# Reading a minibinder interface through its substitutions

The target is a gp53-like domain-containing protein from *Klebsiella pneumoniae*.

Target sequence: MIINGARRVLYIQWGGFTGTTDSSGSNGIYENSNITVTWPVAFPNAVFQVITGGSSDVSGVGQQEMAWSLAKTKTYGVFGFQCRTPNASMTGSYLVIGY

Starting minibinder: SEDYQIVTITLTNLNTDEEEIITIELPTGSSGELGNHVRTIELDADDDLEDDEFLLEIEYQGQTFSNRLVVEN

Predicted complex (target, then binder):
Amino acid sequence: MIINGARRVLYIQWGGFTGTTDSSGSNGIYENSNITVTWPVAFPNAVFQVITGGSSDVSGVGQQEMAWSLAKTKTYGVFGFQCRTPNASMTGSYLVIGY
Amino acid sequence: SEDYQIVTITLTNLNTDEEEIITIELPTGSSGELGNHVRTIELDADDDLEDDEFLLEIEYQGQTFSNRLVVEN
């Protein structure tokens, strides 16, 4: 990754997101893949890393709880999460870094 | 339940061996604790005659992601 000389600042932005898993699922896994997070500050040039993480303690089963990044732009990201509970309220987290 | 997970960001200037270590508490709790945060890191390139190279390492939950960054003059 090359950072041109006039821009000497990285932005690190992080936070959480919430949503509800679907009711129908697939193979016993319930998900929501439509969660948009608008970054607090738009990146001037590019995003080069998104980390999703964390677990949620809203699920009663605790298995297959995970979150992921589906898209990243200078202004927003799209995230998803899943667990083994339909209609579950879940919390995910993000960290995004760029310039 | 834990409210935060730790992300460790290490920025190393490969020309000077200077390190900056930044610890981020990534929220994992209820929606009331999900504030959004911004922080900046200056890439201190002391020599305007040569490009500086940095190694950016991000450690989270036992995994490390790394990027090599070149600041061009």

All structures and binding effects here are predicted by computer, not measured in a laboratory.

## 1. H37M/I41Y/N67W

The binder's H37, I41 and N67 rest against target W14, I12 and F48, respectively. Would these substitutions make a stronger or weaker binder?

Weaker, by prediction. Backbone hydrogen bonds survive at 37 and 41, but Y41 leaves target I12, and W67 trades target F48 for Q49. The larger rings may fit poorly.

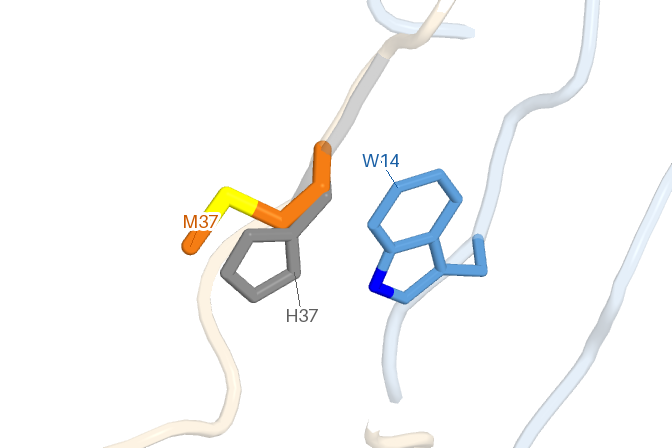
H37M beside target W14, with the old side chain gray, the new one orange and target residues blue. These views use one predicted model apiece and draw its polar contacts as dashes; the description keeps to bonds found in a majority of the models.

## 2. I24Y/H37I/E72H

Binder I24 touches target W14 and L95, H37 touches W14, and E72 meets I2 and I3. Which way does binding move?

Neither way, in the model. The binder shifts: Y24 reaches target I12, I37's backbone bonds to I12, and H72 adds a backbone bond to target G5. Gains may offset losses. The starting design remains the template, the best so far and the basis for new candidates.

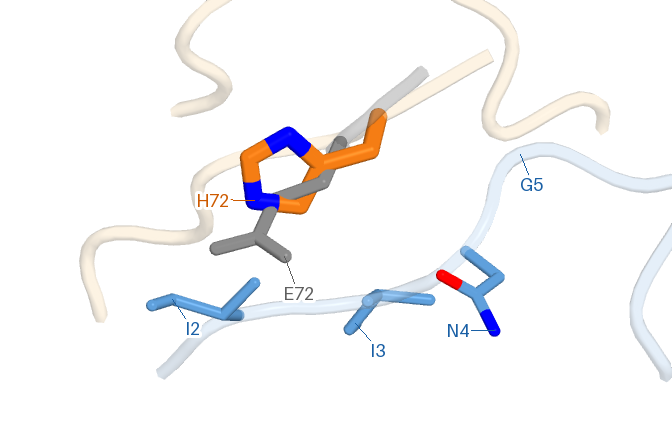
E72H near target I2, I3, N4 and G5, with the old binder overlaid on the new pose.

## 3. L26A/R39L/Q61I

Binder L26 lies against target W14 and S93, R39 also leans on W14, and Q61 grazes G54. Could this candidate boost binding?

No, predicted binding falls. A26 and L39 still reach target W14, but S93 is released, and I61 stays peripheral. Alanine may be too small for this patch.

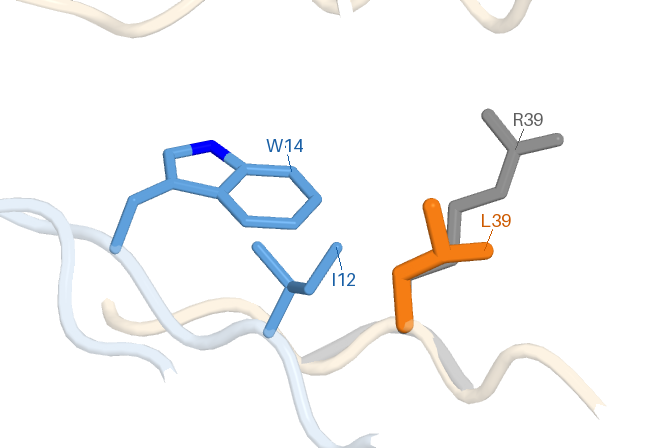
R39L beside target I12 and W14.

## 4. N36D/I41V/N67H

Binder N36 touches target P40 and hydrogen-bonds to Y94, while I41 meets target I12 and N67 meets F48. Does this candidate lose affinity?

No, it gains predicted affinity and becomes the template. H67 keeps target F48 and adds a hydrogen bond to Q49, V41 keeps its partners, and D36 drops the bond to target Y94. Histidine's ability to both pack and hydrogen-bond may help, though its effect is not isolated.

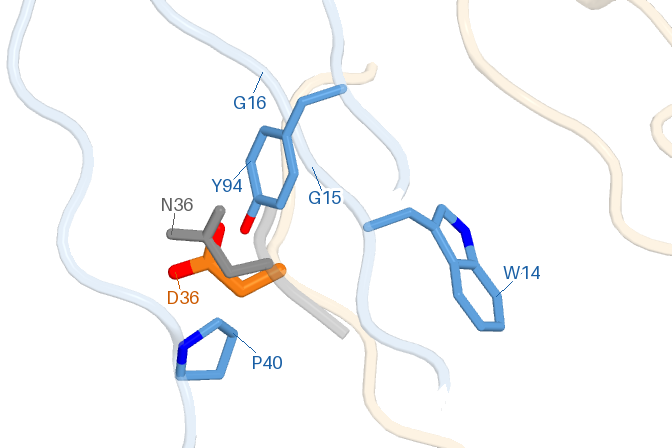
N36D near target W14, P40 and Y94.

## 5. L26R/L56F/R68I

In the new template, L26 contacts target W14, G53 and L95, L56 contacts L10, F48 and I97, and R68's backbone pairs with target M1. Would the grip tighten or loosen?

It is predicted to loosen sharply. R26 retains only target W14 and I68 disengages, although F56 keeps its neighbors. A charge at the largely hydrophobic site around 26 could be costly.

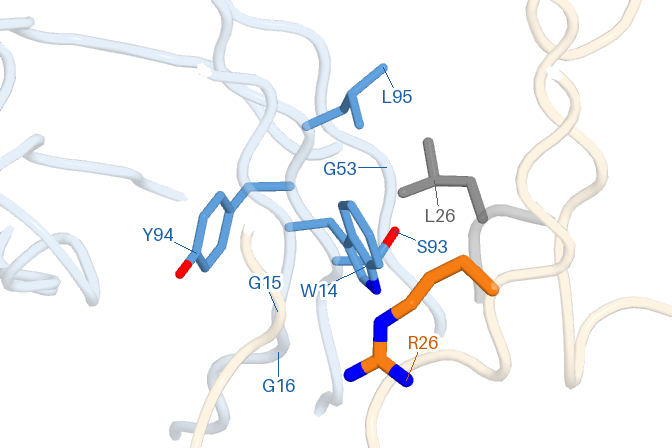
L26R among target residues including W14, G53 and L95.

## 6. V7L/L43Q/V70F

Binder V7 touches target L95, L43 sits against R8 and L10, and V70 makes backbone bonds to M1 and I3. Is the result stronger or weaker?

Much weaker, by prediction. L7 adds target I12 and I97, but Q43 loses L10 and F70 only brushes M1. Lost backbone pairing and a polar residue at 43 may outweigh the extra packing.

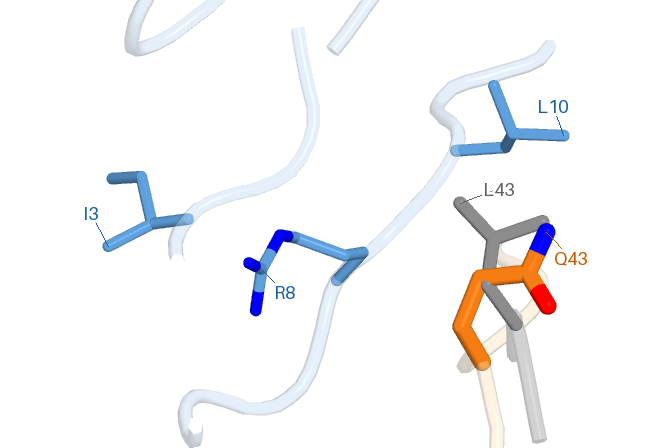
L43Q beside target I3, R8 and L10.

## 7. D36N/R39P/V41N

Binder D36 touches target P40, while R39 and V41, on the binder's third strand, pair with the backbone of target I12 and L10. Does binding go up or down?

Far down, in the model. The binder moves, P39 lands by target M1, N36 skims L10, and N41 has no lasting partner. Proline lacks a backbone NH, so it plausibly breaks the strand pairing.

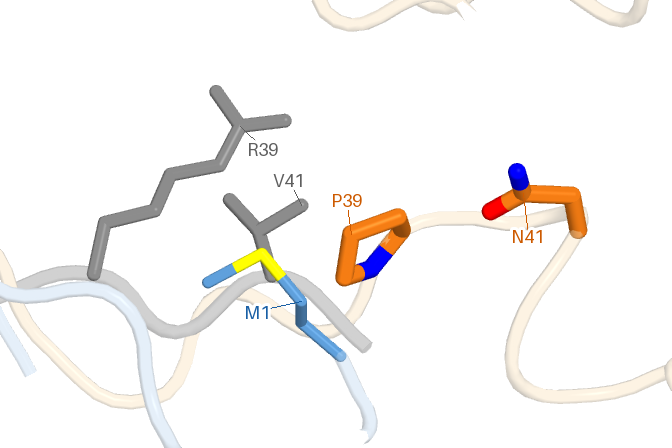
R39P/V41N and target M1, with the old binder overlaid on the new pose.

## 8. P27L/L34Y/L43V

Binder P27's backbone bonds to target S93, L34 covers G16 and T91, and L43 meets R8 and L10. Could these substitutions improve binding?

No, they are expected to reduce it. L27 preserves the bond, but Y34 exchanges target T91 for G15, and V43 stops packing against target R8. Leucine's shape may suit both loop sites better.

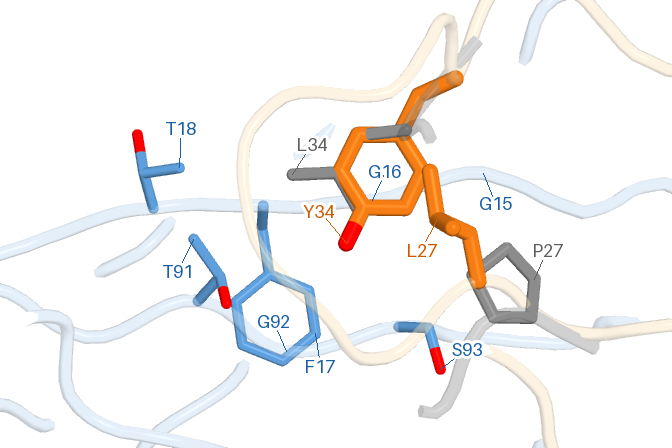
P27L/L34Y near target G15, G16, T91 and S93.

## 9. I58M/H67P/R68E

Binder I58 touches target Q49 and I97, H67 engages F48 and Q49, and R68 pairs with M1. Is affinity lost?

Yes, predicted affinity drops. M58 keeps the same neighbors, but P67 and E68 both lose steady contact. Proline probably distorts the binder's fifth strand.

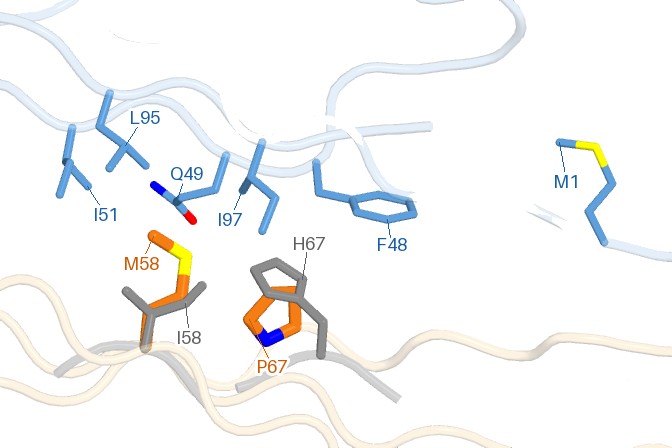
I58M/H67P near target M1, F48, Q49 and I97.

## 10. L26Y/R39V/L56V

Binder L26 and R39 share target W14, L26 also reaches G53 and L95, and L56 spans target L10, F48 and I97. Would the hold tighten or loosen?

Loosen, according to the prediction. Y26 and V39 keep target W14, but Y26 swaps its other partners for S93, and V56 scarcely reaches L10. Valine may leave a gap at 56.

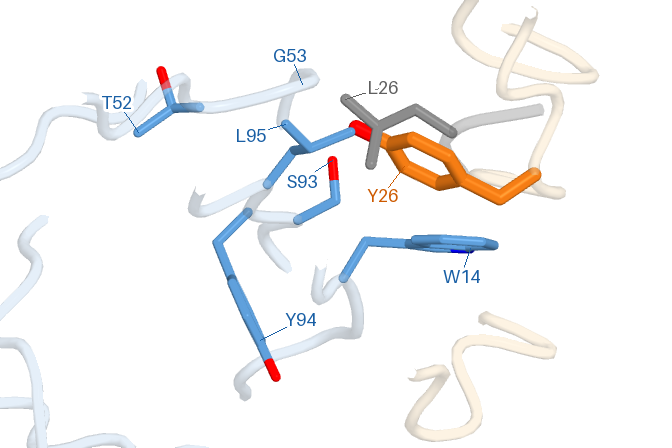
L26Y near target W14, G53, S93 and L95.

## 11. L34E/D36N/H67Y

Binder L34 covers target G16 and T91, D36 meets P40, and H67 engages F48 and Q49. Is this binder stronger or weaker?

It is computed to be weaker. N36 regains the bond to target Y94, and Y67 bonds to both F48 and Q49, but E34 hardly touches the target. Added hydrogen bonds may not repay the lost leucine packing.

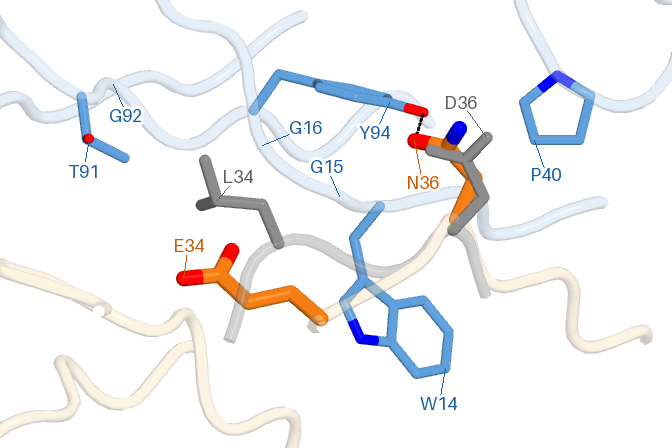
L34E/D36N near target G16, P40, T91 and Y94.

## 12. I24V/E25R/N73Y

Binder I24 contacts target I12, W14 and L95, E25 grazes W14, and N73 hydrogen-bonds to R8. In which direction does binding change?

Predicted binding stays about level, and the template stands. V24 loses target I12, R25 remains marginal, and Y73 gives up the hydrogen bond. Those contacts appear dispensable here.

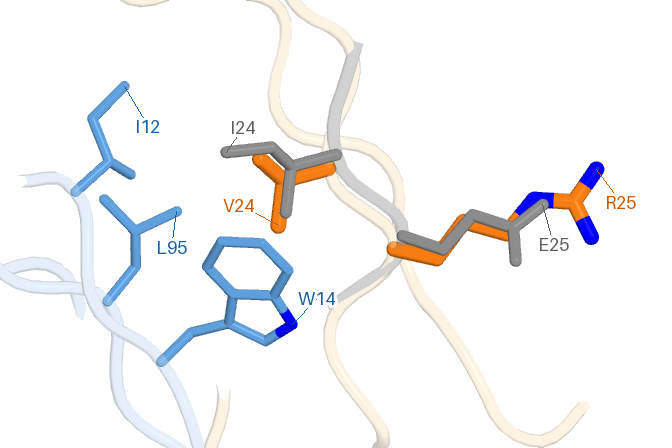
I24V/E25R beside target I12, W14 and L95.

## 13. L43F/L56I/E72H

Binder L43 meets target R8 and L10, L56 spans L10, F48 and I97, and E72 holds I2 and I3. Could this combination strengthen binding?

No, a large loss is predicted. F43 adds target V9, but I56 retains only F48, and H72 leaves the target's N-terminus. Since E72H was tolerated in candidate 2, altered shapes at 43 and 56 are likelier causes.

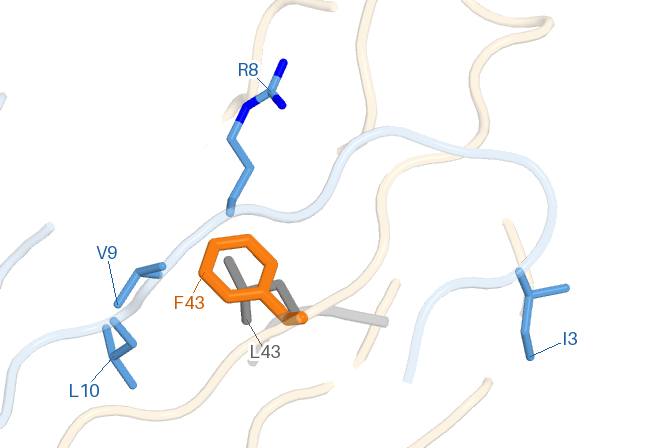
L43F beside target I3, R8, V9 and L10.

## 14. I22M/R39M/E42K

Binder R39 pairs with target I12 and leans on W14, while the binder's I22 and E42 make only glancing contact. Does affinity suffer?

No, predicted affinity is preserved, and the template is unchanged. M39 keeps both interactions and also packs against target I12, while M22 and K42 contribute little contact. Position 39 apparently need not be charged.

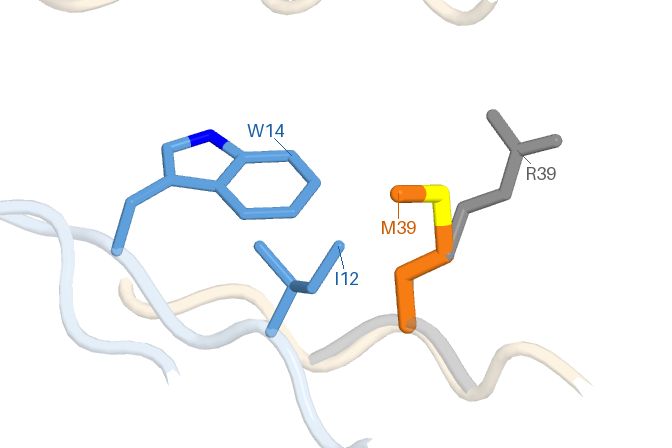
R39M beside target I12 and W14.

## 15. L34M/I58P/L69K

Binder L34 touches target G16 and T91, I58 touches Q49 and I97, and L69 touches M1, I3 and L10. Is the grip tighter or looser?

Far looser, in the model. M34 loses target G16, P58 trades Q49 for I51, and K69 moves to F48 and Y99. Backbone bonds to target M1 also vanish. A proline within a strand and a charge among aromatics may both hurt.

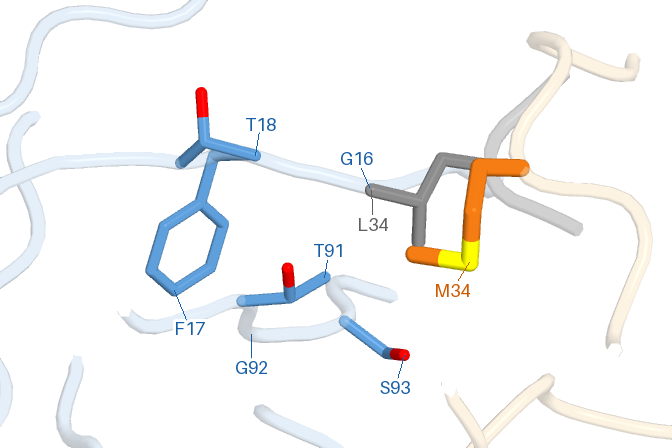
L34M near target G16, F17 and T91.

## 16. I9Y/S31H/D36V

Binder I9 meets target I12, D36 meets P40, and S31 has no stable partner. Would binding be stronger or weaker?

Much weaker, by prediction. Yet Y9 keeps target I12, H31 finds T18, and V36 adds target Q13 and V41. Binder residues 24, 26 and 27 lose interactions, but the contacts do not clearly explain so large a drop.

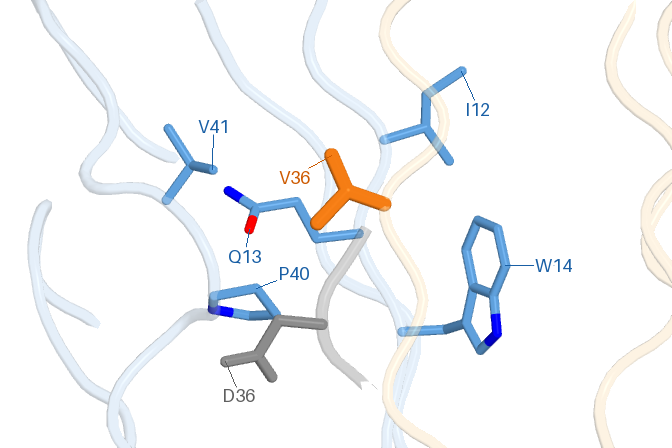
D36V near target Q13, P40 and V41, with the old binder overlaid on the new pose.

## 17. L43A/I58F/F65A

Binder L43 rests on target R8 and L10, I58 on Q49 and I97, and F65 on Q49 and I51. Which way does binding go?

Downward, in the calculation. F58 keeps its partners, but A43 retains only its backbone bond and A65 just skims target Q49. The alanines probably remove useful hydrophobic surface.

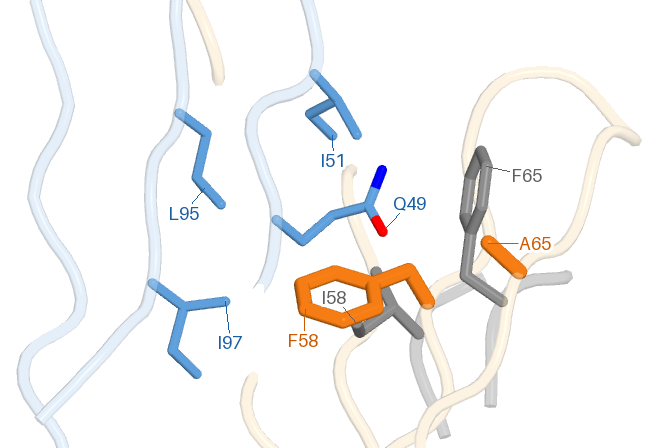
I58F/F65A beside target Q49, I51, L95 and I97.

## 18. T28N/R39K/L69F

Binder T28 touches target G53, R39 engages I12 and W14, and L69 contacts M1, I3 and L10. Could these substitutions boost binding?

Yes, predicted binding improves, and this becomes the template. N28 and neighboring G29 hydrogen-bond to the backbone of target G54, K39 keeps arginine's contacts, and F69 settles against target F48 and Y99. K69 reached the same rings in candidate 15, but phenylalanine probably suits them better. The new loop bonds may share the credit.

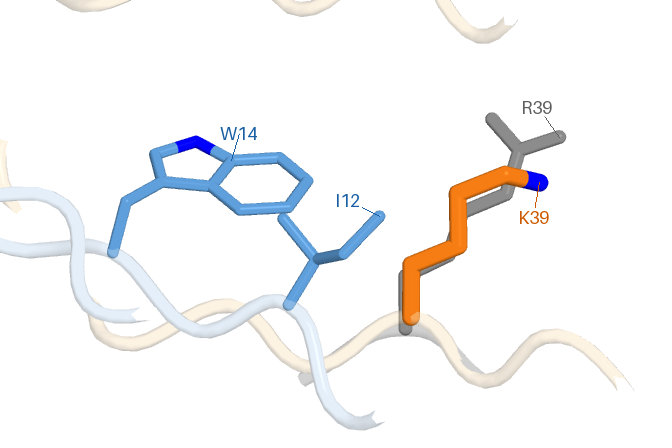
R39K beside target I12 and W14.

## 19. G35E/V41L/F65W

Binder G35 grazes target W14 and G15, V41 pairs with L10, and F65 covers Q49 and I51. Does this candidate lose affinity?

No, predicted affinity holds, and the template stays. L41 adds packing against target L10 and I12, while E35 and W65 keep their neighbors. Lost hydrogen bonds to target G16 and W14 may cancel the gain.

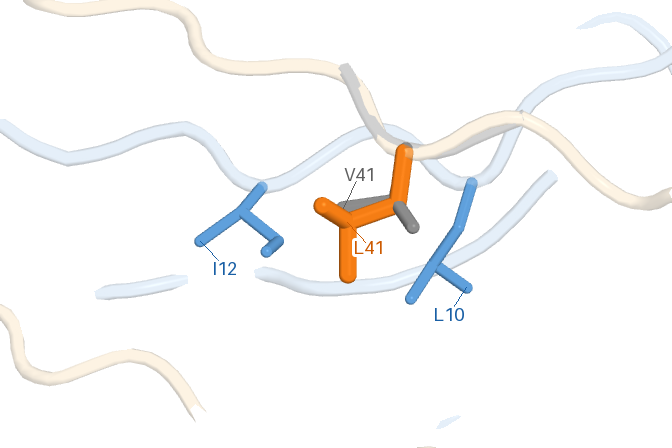
V41L beside target L10 and I12.

## What this target wants

The best design is candidate 18, which carries T28N/N36D/R39K/I41V/N67H/L69F and is predicted to bind far better than the start.

Final sequence: SEDYQIVTITLTNLNTDEEEIITIELPNGSSGELGDHVKTVELDADDDLEDDEFLLEIEYQGQTFSHRFVVEN

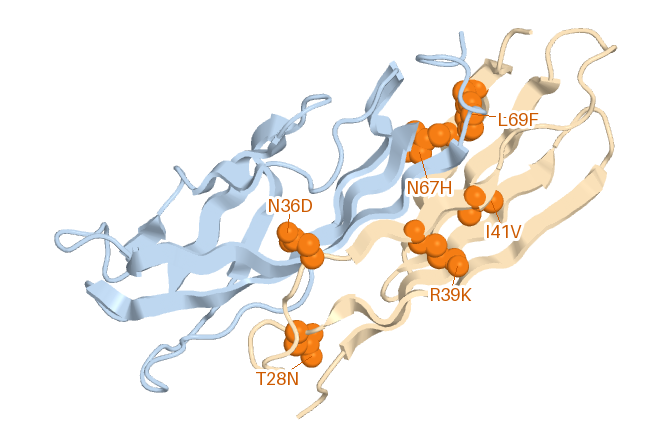
The final complex, with the target pale blue, the binder pale orange and side chains changed from the start as orange spheres.

The predictions favor a binder that extends the target's sheet, with backbone bonds from positions 37, 39, 41 and 43 to target W14, I12, L10 and R8. Long, flexible lysine, arginine or methionine suits 39 beside target W14, and an aliphatic residue suits 41.

Around that strand, they favor well-fitted hydrophobic side chains: leucines at 26, 34, 43 and 56, isoleucine at 58, and aromatics at 65, by target Q49 and I51, and 69, by F48 and Y99. Polar residues fit where they find partners, as N28 does with target G54 and H67 with Q49.

The predictions argue against new prolines in the contacting strands, charges at 26, 34 or 69, and trimming packed side chains to alanine. Extra bulk or extra contacts alone are no guarantee of improvement. Because every candidate combines substitutions, these preferences for individual positions remain inferences.